A binder for this site has to cover exposed leucines and isoleucines that lie among positively charged lysines and arginines. Greasy side chains favor burial, while charged ones need water or a polar partner. The target is a photolyase/cryptochrome alpha/beta domain-containing protein from Nitrosopumilaceae, and the binder is a 63-residue helical minibinder. All structures and outcomes here are computed, not measured in an assay.

Target sequence: MSKYKKTLFIFRRDLRLEDNTGLIYALKNSNEVIPCFILDIDILGNLKKSRLRIKFLNESLKDLNEQLIKRKTNLRIFRGRSEEIIEKIILENKIDGVFLNGDYTKFAQLKENKIKKICNQKKYRF

Starting binder: SEEQERAVMRDSRRAYREYRAIGGEDSDAAFDRFYARLERIHRKYGAPEEDIPYYIVMLVLSA

The predicted pose of the binder on its target:
């Protein structure tokens, strides 16, 4: 019996399945894991600096999605402010856990803290 | 709007098919031209250009 029924795993810079600690934990502890990627303001701002970054990101997401399809799921893509999107997904899909890997950048750490606050306020695990 | 998004996606899908048909995935210059087509499509329908990366991802994943 898994600890969580339906959880969300948010890919960020870790666009891979191998050695993905947060994904492994989510898979071991959930009946269902929804993998997603969120195109938020910070990512869009970085992509605007170079169109070739967009090409590289798309290639990485395609490779990741092909691997997820082999596992009988698929990558969900969202756009918008991460906090607002995550809250909407939680409510609309009855998500009872949200997972992501840690990040060394100050910018990513601030976003992670905001996500933890959303999960605590809505009784969902981070 | 829903009609705006459908028109943008319809035209963008055509542009993506043509980009792939010329082997554009192997060419940065072809990608730049493809991106410029998407900019024109977004302007044509009054759609936000900041949404272009989202449309590209959706086109790539649905191919």
């Amino acid at each position: 019996m898994s600890k969580y029924k339906k959880t969300l795993f948010i890919f960020r810079r870790d666009l891979r399945l191998e050695d993905n600690t947060g994904l492994i934990y989510a898979l071991k502890n959930s009946n269902e894991v929804i993998p997603c990627f969120i195109l938020d303001i910070d990512i869009l701002g970085n992509l605007k600096k170079s169109r070739l970054r967009i090409k590289f990101l798309n290639e990485s997401l395609k490779d990741l999605n092909e691997q997820l399809i082999k596992r009988k799921t698929n990558l969900r893509i969202f756009r918008g402010r991460s906090e607002e999107i995550i809250e909407k997904i939680i409510l609309e899909n009855k998500i009872d856990g949200v997972f992501l890997n840690g990040d060394y950048t100050k910018f990513a750490q601030l976003k992670e803290n905001k996500i933890k606050k959303i999960c605590n306020q809505k009784k969902y695990r981070f | 709007s829903e009609e705006q998004e459908r028109a943008v996606m319809r035209d963008s899908r055509r542009a993506y098919r043509e980009y792939r048909a010329i082997g554009g995935e192997d060419s940065d210059a072809a990608f730049d031209r493809f991106y410029a087509r998407l900019e024109r499509i977004h302007r044509k329908y009054g759609a936000p250009e900041e949404d272009i990366p989202y449309y590209i991802v959706m086109l790539v994943l649905s191919a």

The binder's second helix faces target Arg51, Ile54 and Lys55, while its third runs across target Leu39, Asn58, Leu61 and Ile77. Each trial mutates the running best, initially this starting design.

## Trial 1: P53I and V57Y

Binder Pro53 rests against target Leu44, Leu47 and Ile54, and binder Val57 against target Leu61 and Ile77. With P53I and V57Y, the binder is predicted to engage the target less tightly than the running best does.

Tyr57 adds a backbone hydrogen bond with target Asn58, but Ile53 reaches only target Ile54, and other packing falls away. The larger side chains may disturb a close fit.

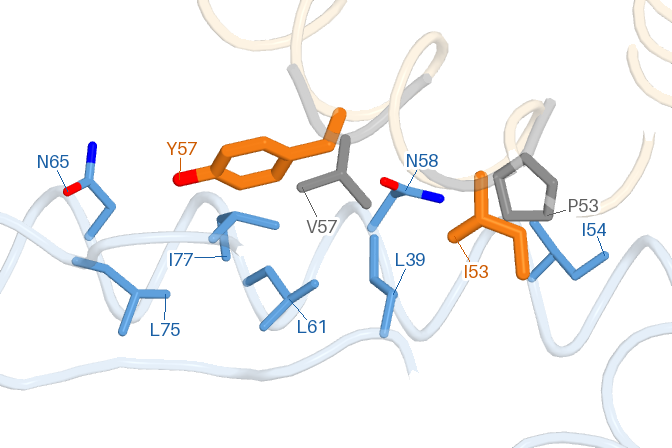
V57Y and P53I near target Ile54, Asn58, Leu61 and Ile77, with old side chains gray, new ones orange and target residues blue. Only one of the repeated predictions is pictured each time, with dashes for its possible hydrogen bonds; the description keeps to bonds found in a majority of the models.

## Trial 2: E39R

E39R reverses the charge of binder Glu39, which forms a salt bridge with target Arg51. The predicted effect is a looser hold.

Arg39 finds no lasting partner. Binder Asp32 gains a bridge to that target arginine, apparently too little to offset trading attraction for like charge.

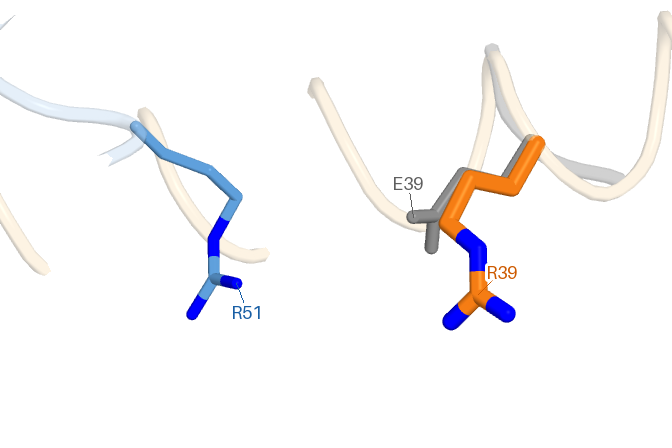
E39R with target Arg51.

## Trial 3: Y54Q

Y54Q replaces the binder tyrosine lying against target Leu39, Ile77 and Arg79. In the model, this variant is likely looser than the running best.

It cannot be placed reliably, so its contacts are unknown. Glutamine probably lacks the broad surface with which a ring covers hydrophobic residues and an arginine together.

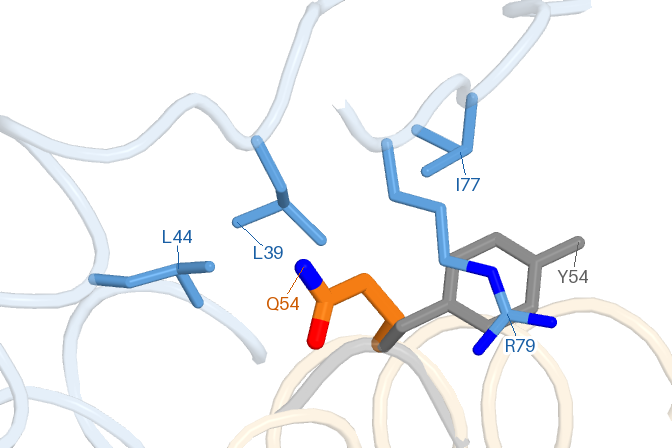
Y54Q overlaid on the earlier design's pose, with target Leu39, Leu44, Ile77 and Arg79.

## Trial 4: Y35Q, I56L and V60I

Binder Tyr35 contacts target Arg51 and Ile54. Binder Ile56 and Val60 both meet target Asn58, and the valine also reaches target Lys62. Together, Y35Q, I56L and V60I leave the predicted hold far looser.

No dependable arrangement emerges. Losing the ring is a plausible cause, but the three mutations cannot be separated.

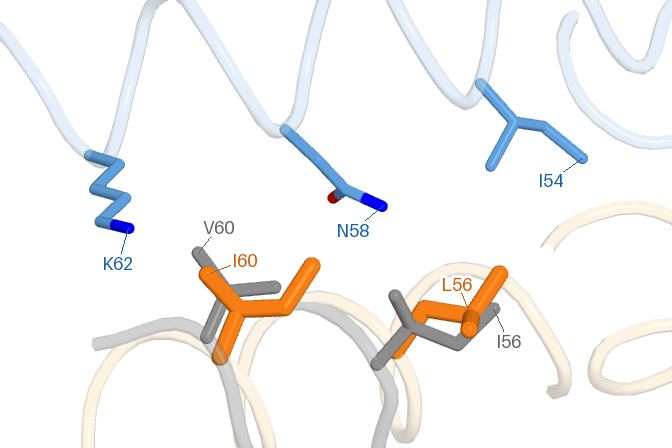
V60I and I56L with target Ile54, Asn58 and Lys62.

## Trial 5: A36D

A36D puts an acid in place of binder Ala36, which only grazes target Arg51. This binder is predicted to bind more strongly and becomes the running best.

Asp36 forms a salt bridge with target Arg51, as binder Asp32 now does too. An arginine can share its hydrogen bond donors among several carboxylates, which probably explains the gain.

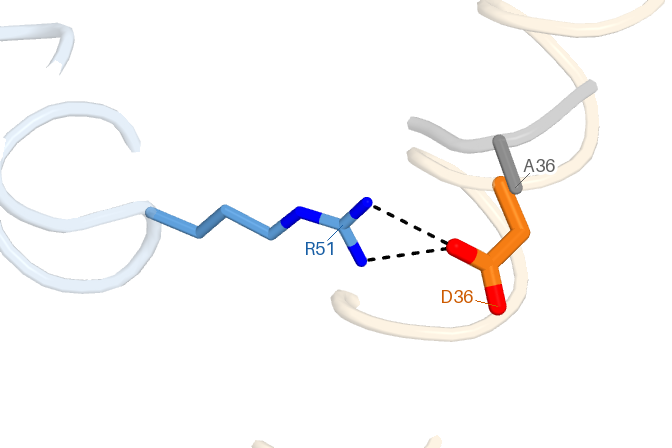
A36D with target Arg51.

## Trial 6: A29E and V60T

Binder Ala29 has no persistent contact, while binder Val60 now leans on target Lys62. The computed verdict on A29E with V60T is stabilizing for binding, and both are carried forward.

Thr60 keeps valine's branched shape, touches target Asn58 and Lys62, and hydrogen bonds to the asparagine. That is an appealing explanation, though Glu29, despite lacking a partner, could help by attracting this basic surface from a distance.

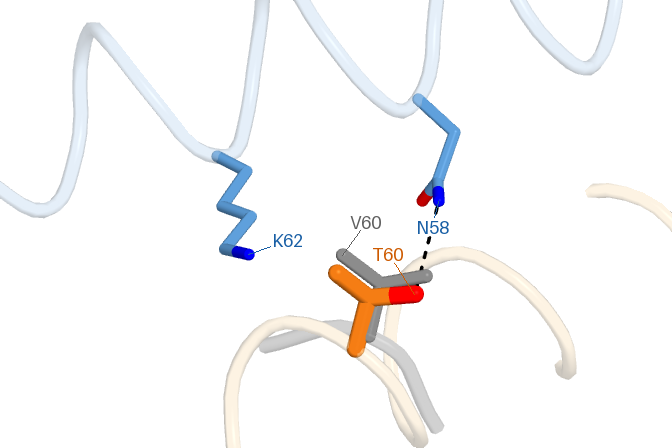
V60T with target Asn58 and Lys62.

## Trial 7: D51F, Y54L and T60N

Binder Asp51 pairs with target Arg79, binder Tyr54 covers target Leu39, Ile77 and Arg79, and binder Thr60 bonds to target Asn58. Bearing D51F, Y54L and T60N, the binder is expected to engage far less tightly.

Asn60 adds a hydrogen bond to the backbone of target Asn58. However, target Arg79 loses its bridges to binder positions 5 and 51, and target Ile77 loses touch with binder positions 54 and 58. These losses probably outweigh the new bond.

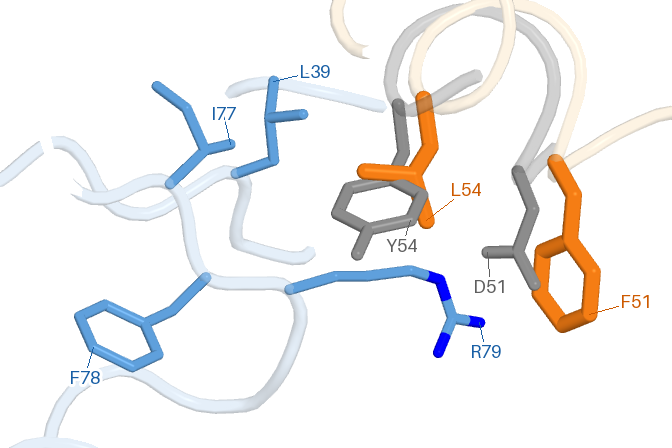
Y54L and D51F with target Leu39, Ile77, Phe78 and Arg79.

## Trial 8: P48S and V57I

P48S alters a binder loop proline with no regular target contact, and V57I enlarges the valine against target Leu61 and Ile77. The modelled hold is neither tighter nor looser, so the running best stands.

Ile57 extends to target Leu39, while Ser48 stays unengaged. An added contact need not improve the prediction.

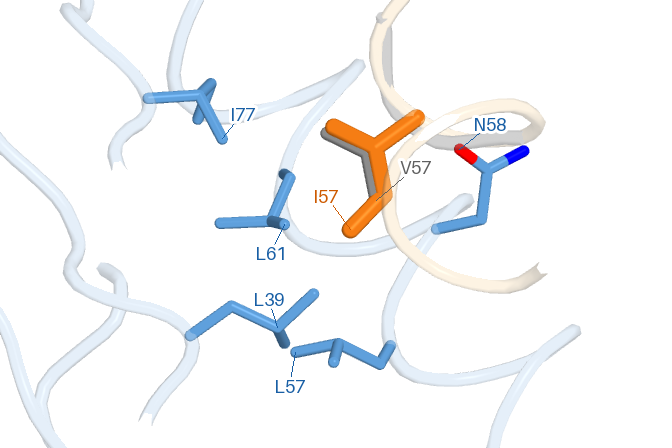
V57I with target Leu39, Leu61 and Ile77.

## Trial 9: S27A and E50R

Binder Ser27 brushes target Lys55, and binder Glu50 brushes target Leu44. With S27A and E50R, predicted binding is about on par with the running best, and neither is kept.

Both positions remain peripheral, which may explain the tolerance, although binder Glu25 and Asp28 each give up a contact.

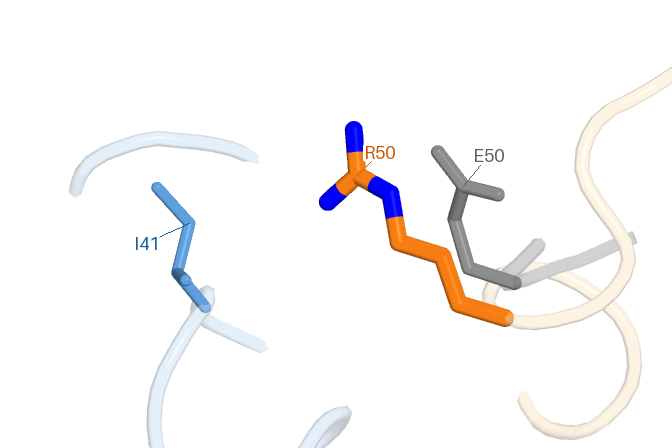
E50R with target Ile41.

## Trial 10: F31D

Binder Phe31 lies against target Arg51 and Lys55. F31D leaves the computed hold looser.

Asp31 bridges to target Lys55, but the ring's packing disappears, along with that lysine's links to binder Glu25 and Asp28. Binder Asp28 also leaves target Leu52. Covering the long stems of these basic residues seems more valuable here than pairing with their charges.

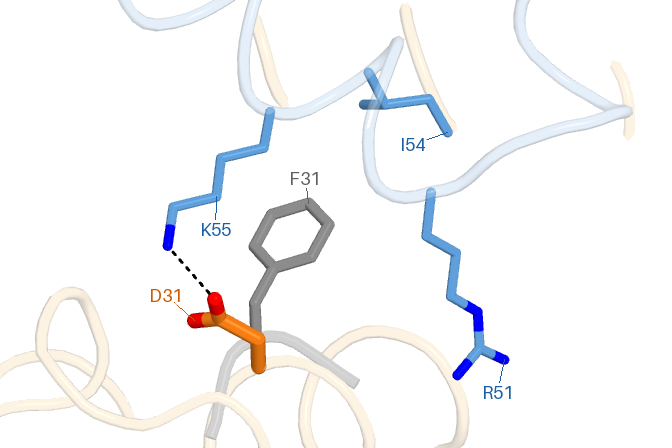
F31D with target Arg51, Ile54 and Lys55.

## Trial 11: E25D, D51N and Y54R

Binder Glu25 makes a backbone hydrogen bond with target Lys55. Binder Asp51 and Tyr54 both meet target Arg79, with the tyrosine also covering target Leu39 and Ile77. Combining E25D, D51N and Y54R is predicted to weaken binding greatly.

Asp25 gains a bridge to target Lys62. Yet Asn51 offers target Arg79 only a hydrogen bond, binder Glu5 loses its bridge there, and Arg54 brings like charge close while abandoning the hydrophobic pair. Disruption of this region is the likely cause.

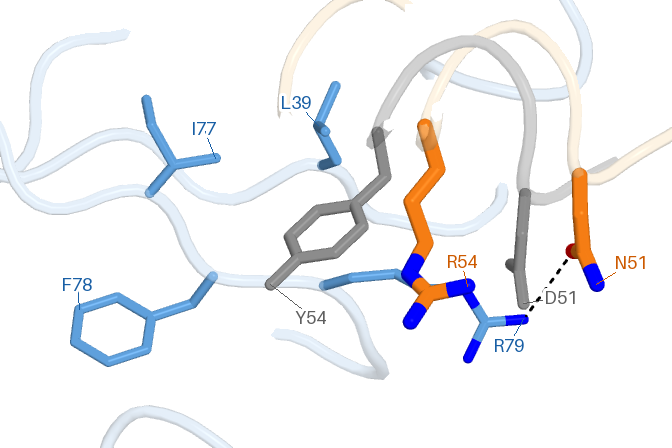
Y54R and D51N with target Leu39, Ile77, Phe78 and Arg79.

## Trial 12: F31N and Y55Q

Binder Phe31 covers target Arg51 and Lys55, while binder Tyr55 just skims target Arg79. F31N with Y55Q is computed to destabilize binding.

Asn31 hardly reaches target Lys55, and Gln55 has no consistent contact. This fits a need for the ring at position 31, though Y55Q may contribute.

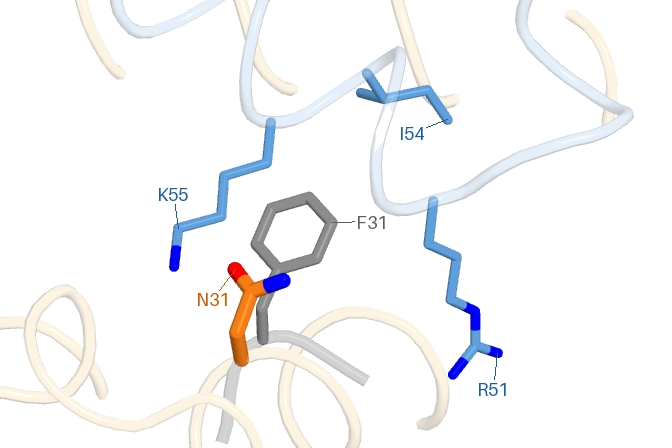
F31N with target Arg51, Ile54 and Lys55.

## Trial 13: F31D, I56Y and M58F

Binder Phe31 sits against target Arg51 and Lys55, binder Ile56 against target Asn58, and binder Met58 against target Ile77. With F31D, I56Y and M58F, predicted engagement is far less tight.

The binding position is too uncertain to interpret. F31D alone is already unfavorable, and the added rings may crowd the third helix's interface.

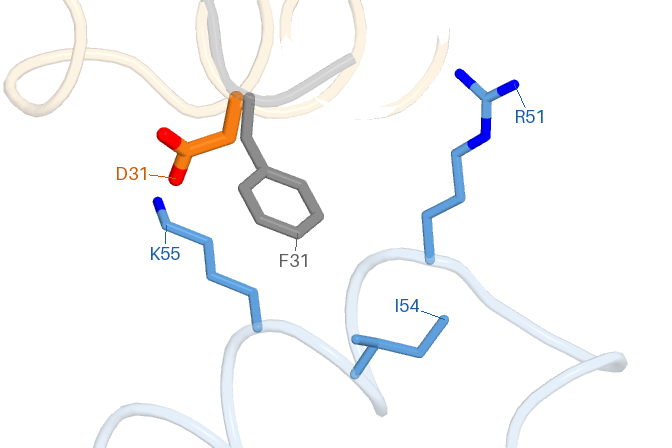
F31D overlaid on the earlier design's pose, with target Arg51, Ile54 and Lys55.

## Trial 14: F31Y, D32E and L61V

Binder Phe31 contacts target Arg51 and Lys55, and binder Asp32 holds that arginine through a salt bridge and a backbone hydrogen bond. Binder Leu61 meets target Lys62, Asn65 and Ile77. The predicted effect of F31Y, D32E and L61V is a much looser hold.

Tyr31 and Val61 gain hydrogen bonds, while Glu32 keeps only its bridge and binder Tyr54 slips off target Ile77. With gains and losses scattered across the interface, the contacts do not explain so large a drop.

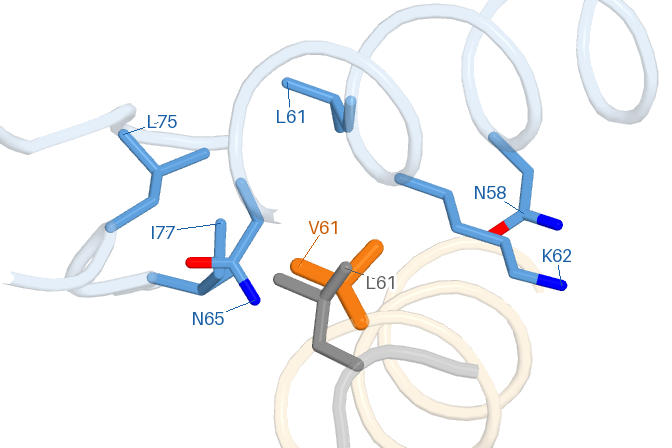
L61V with target Leu61, Lys62, Asn65 and Ile77.

## Trial 15: D32E and I56W

D32E lengthens a binder acid paired with target Arg51, and I56W enlarges the binder isoleucine beside target Asn58. The model suggests a looser complex than the running best.

Trp56 spreads onto target Ile54 and Lys55, but Glu32 lacks the backbone hydrogen bond, and binder Asp28 loses target Leu52 and Lys55. Either mutation could be nudging the second helix out of place.

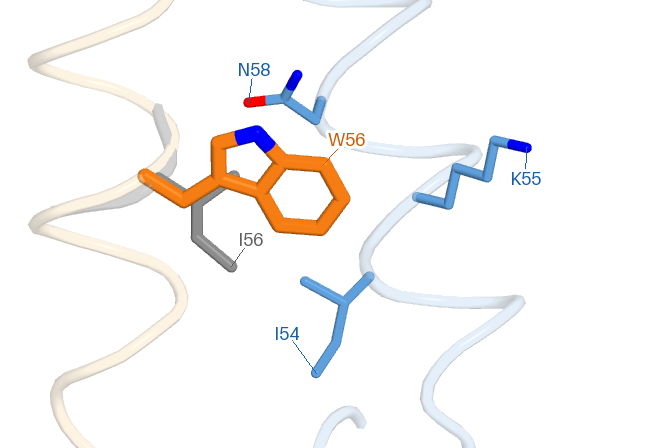
I56W with target Ile54, Lys55 and Asn58.

## Trial 16: Q4R, V57I and L59V

Binder Gln4 and Leu59 have no stable target contacts, while binder Val57 meets target Leu61 and Ile77. Q4R, V57I and L59V leave the predicted hold tighter, giving a new running best.

Ile57 again reaches target Leu39, and binder Phe31 regains target Ile54. Since V57I brought no gain alongside P48S, it cannot take sole credit. Arg4 and Val59 stay unengaged but may act indirectly.

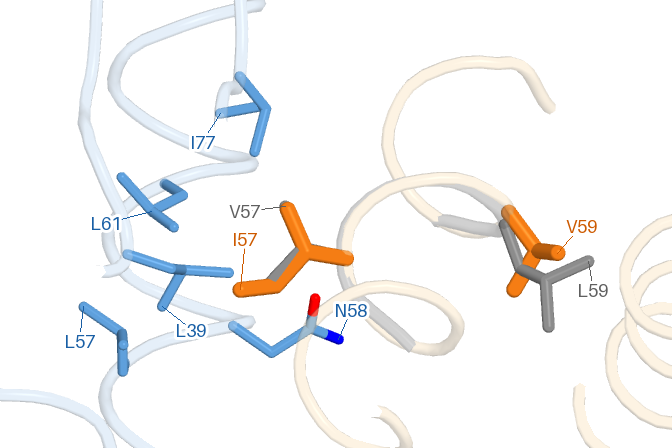
V57I and L59V with target Leu39, Leu61 and Ile77.

## Trial 17: I56V

I56V trims the binder isoleucine touching target Asn58. This variant is predicted to bind about as strongly as the running best and is not adopted.

Val56 preserves that contact, although binder Phe31 leaves target Ile54. The missing methyl group appears dispensable.

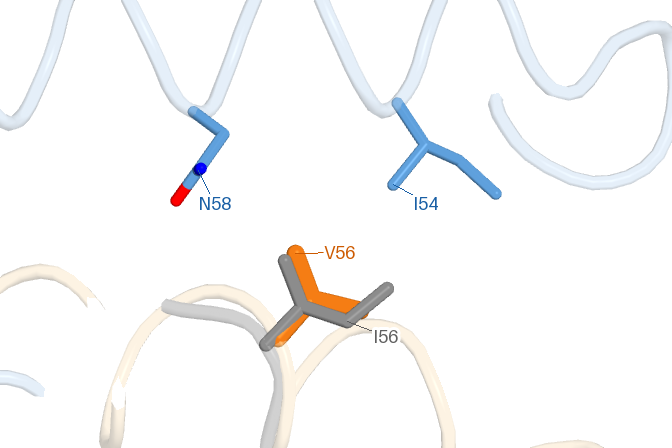
I56V with target Ile54 and Asn58.

## What this target wants

The overall best comes from trial 16 and carries Q4R, A29E, A36D, V57I, L59V and V60T. It has a confidently modelled interface and is predicted to bind far better than the start.

Final binder: SEERERAVMRDSRRAYREYRAIGGEDSDEAFDRFYDRLERIHRKYGAPEEDIPYYIIMVTLSA

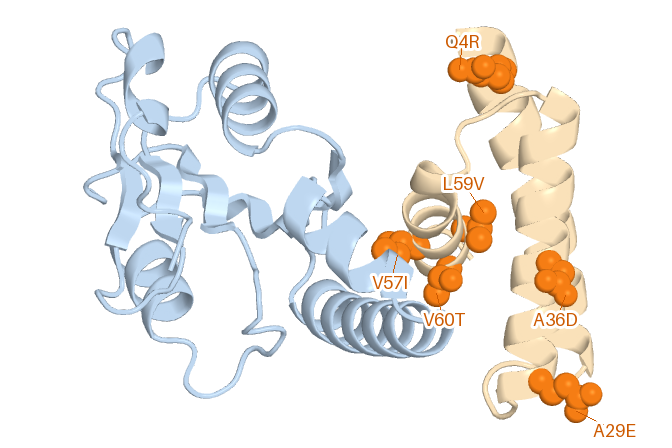
The final complex, with the target pale blue, the binder pale orange and side chains that differ from the start as orange spheres.

The predictions favor acids around the target's arginines: binder Asp32, Asp36 and Glu39 for target Arg51, and binder Glu5 and Asp51 for target Arg79. Single mutations support the acids at 36 and 39, and the rings of binder Phe31 and Tyr54, which cover both hydrophobic residues and basic side chains.

With less direct evidence, they favor keeping binder Tyr35, Pro53, Met58 and Leu61 for packing, compact branched residues at binder positions 56 and 57, and threonine at 60 beside target Asn58.

They disfavor positive charge facing the target's arginines and polar replacements for the interface rings. Large aromatics at binder positions 56 or 57 also fare poorly, though only in combinations. A new salt bridge or hydrogen bond looks most useful when the surrounding packing survives.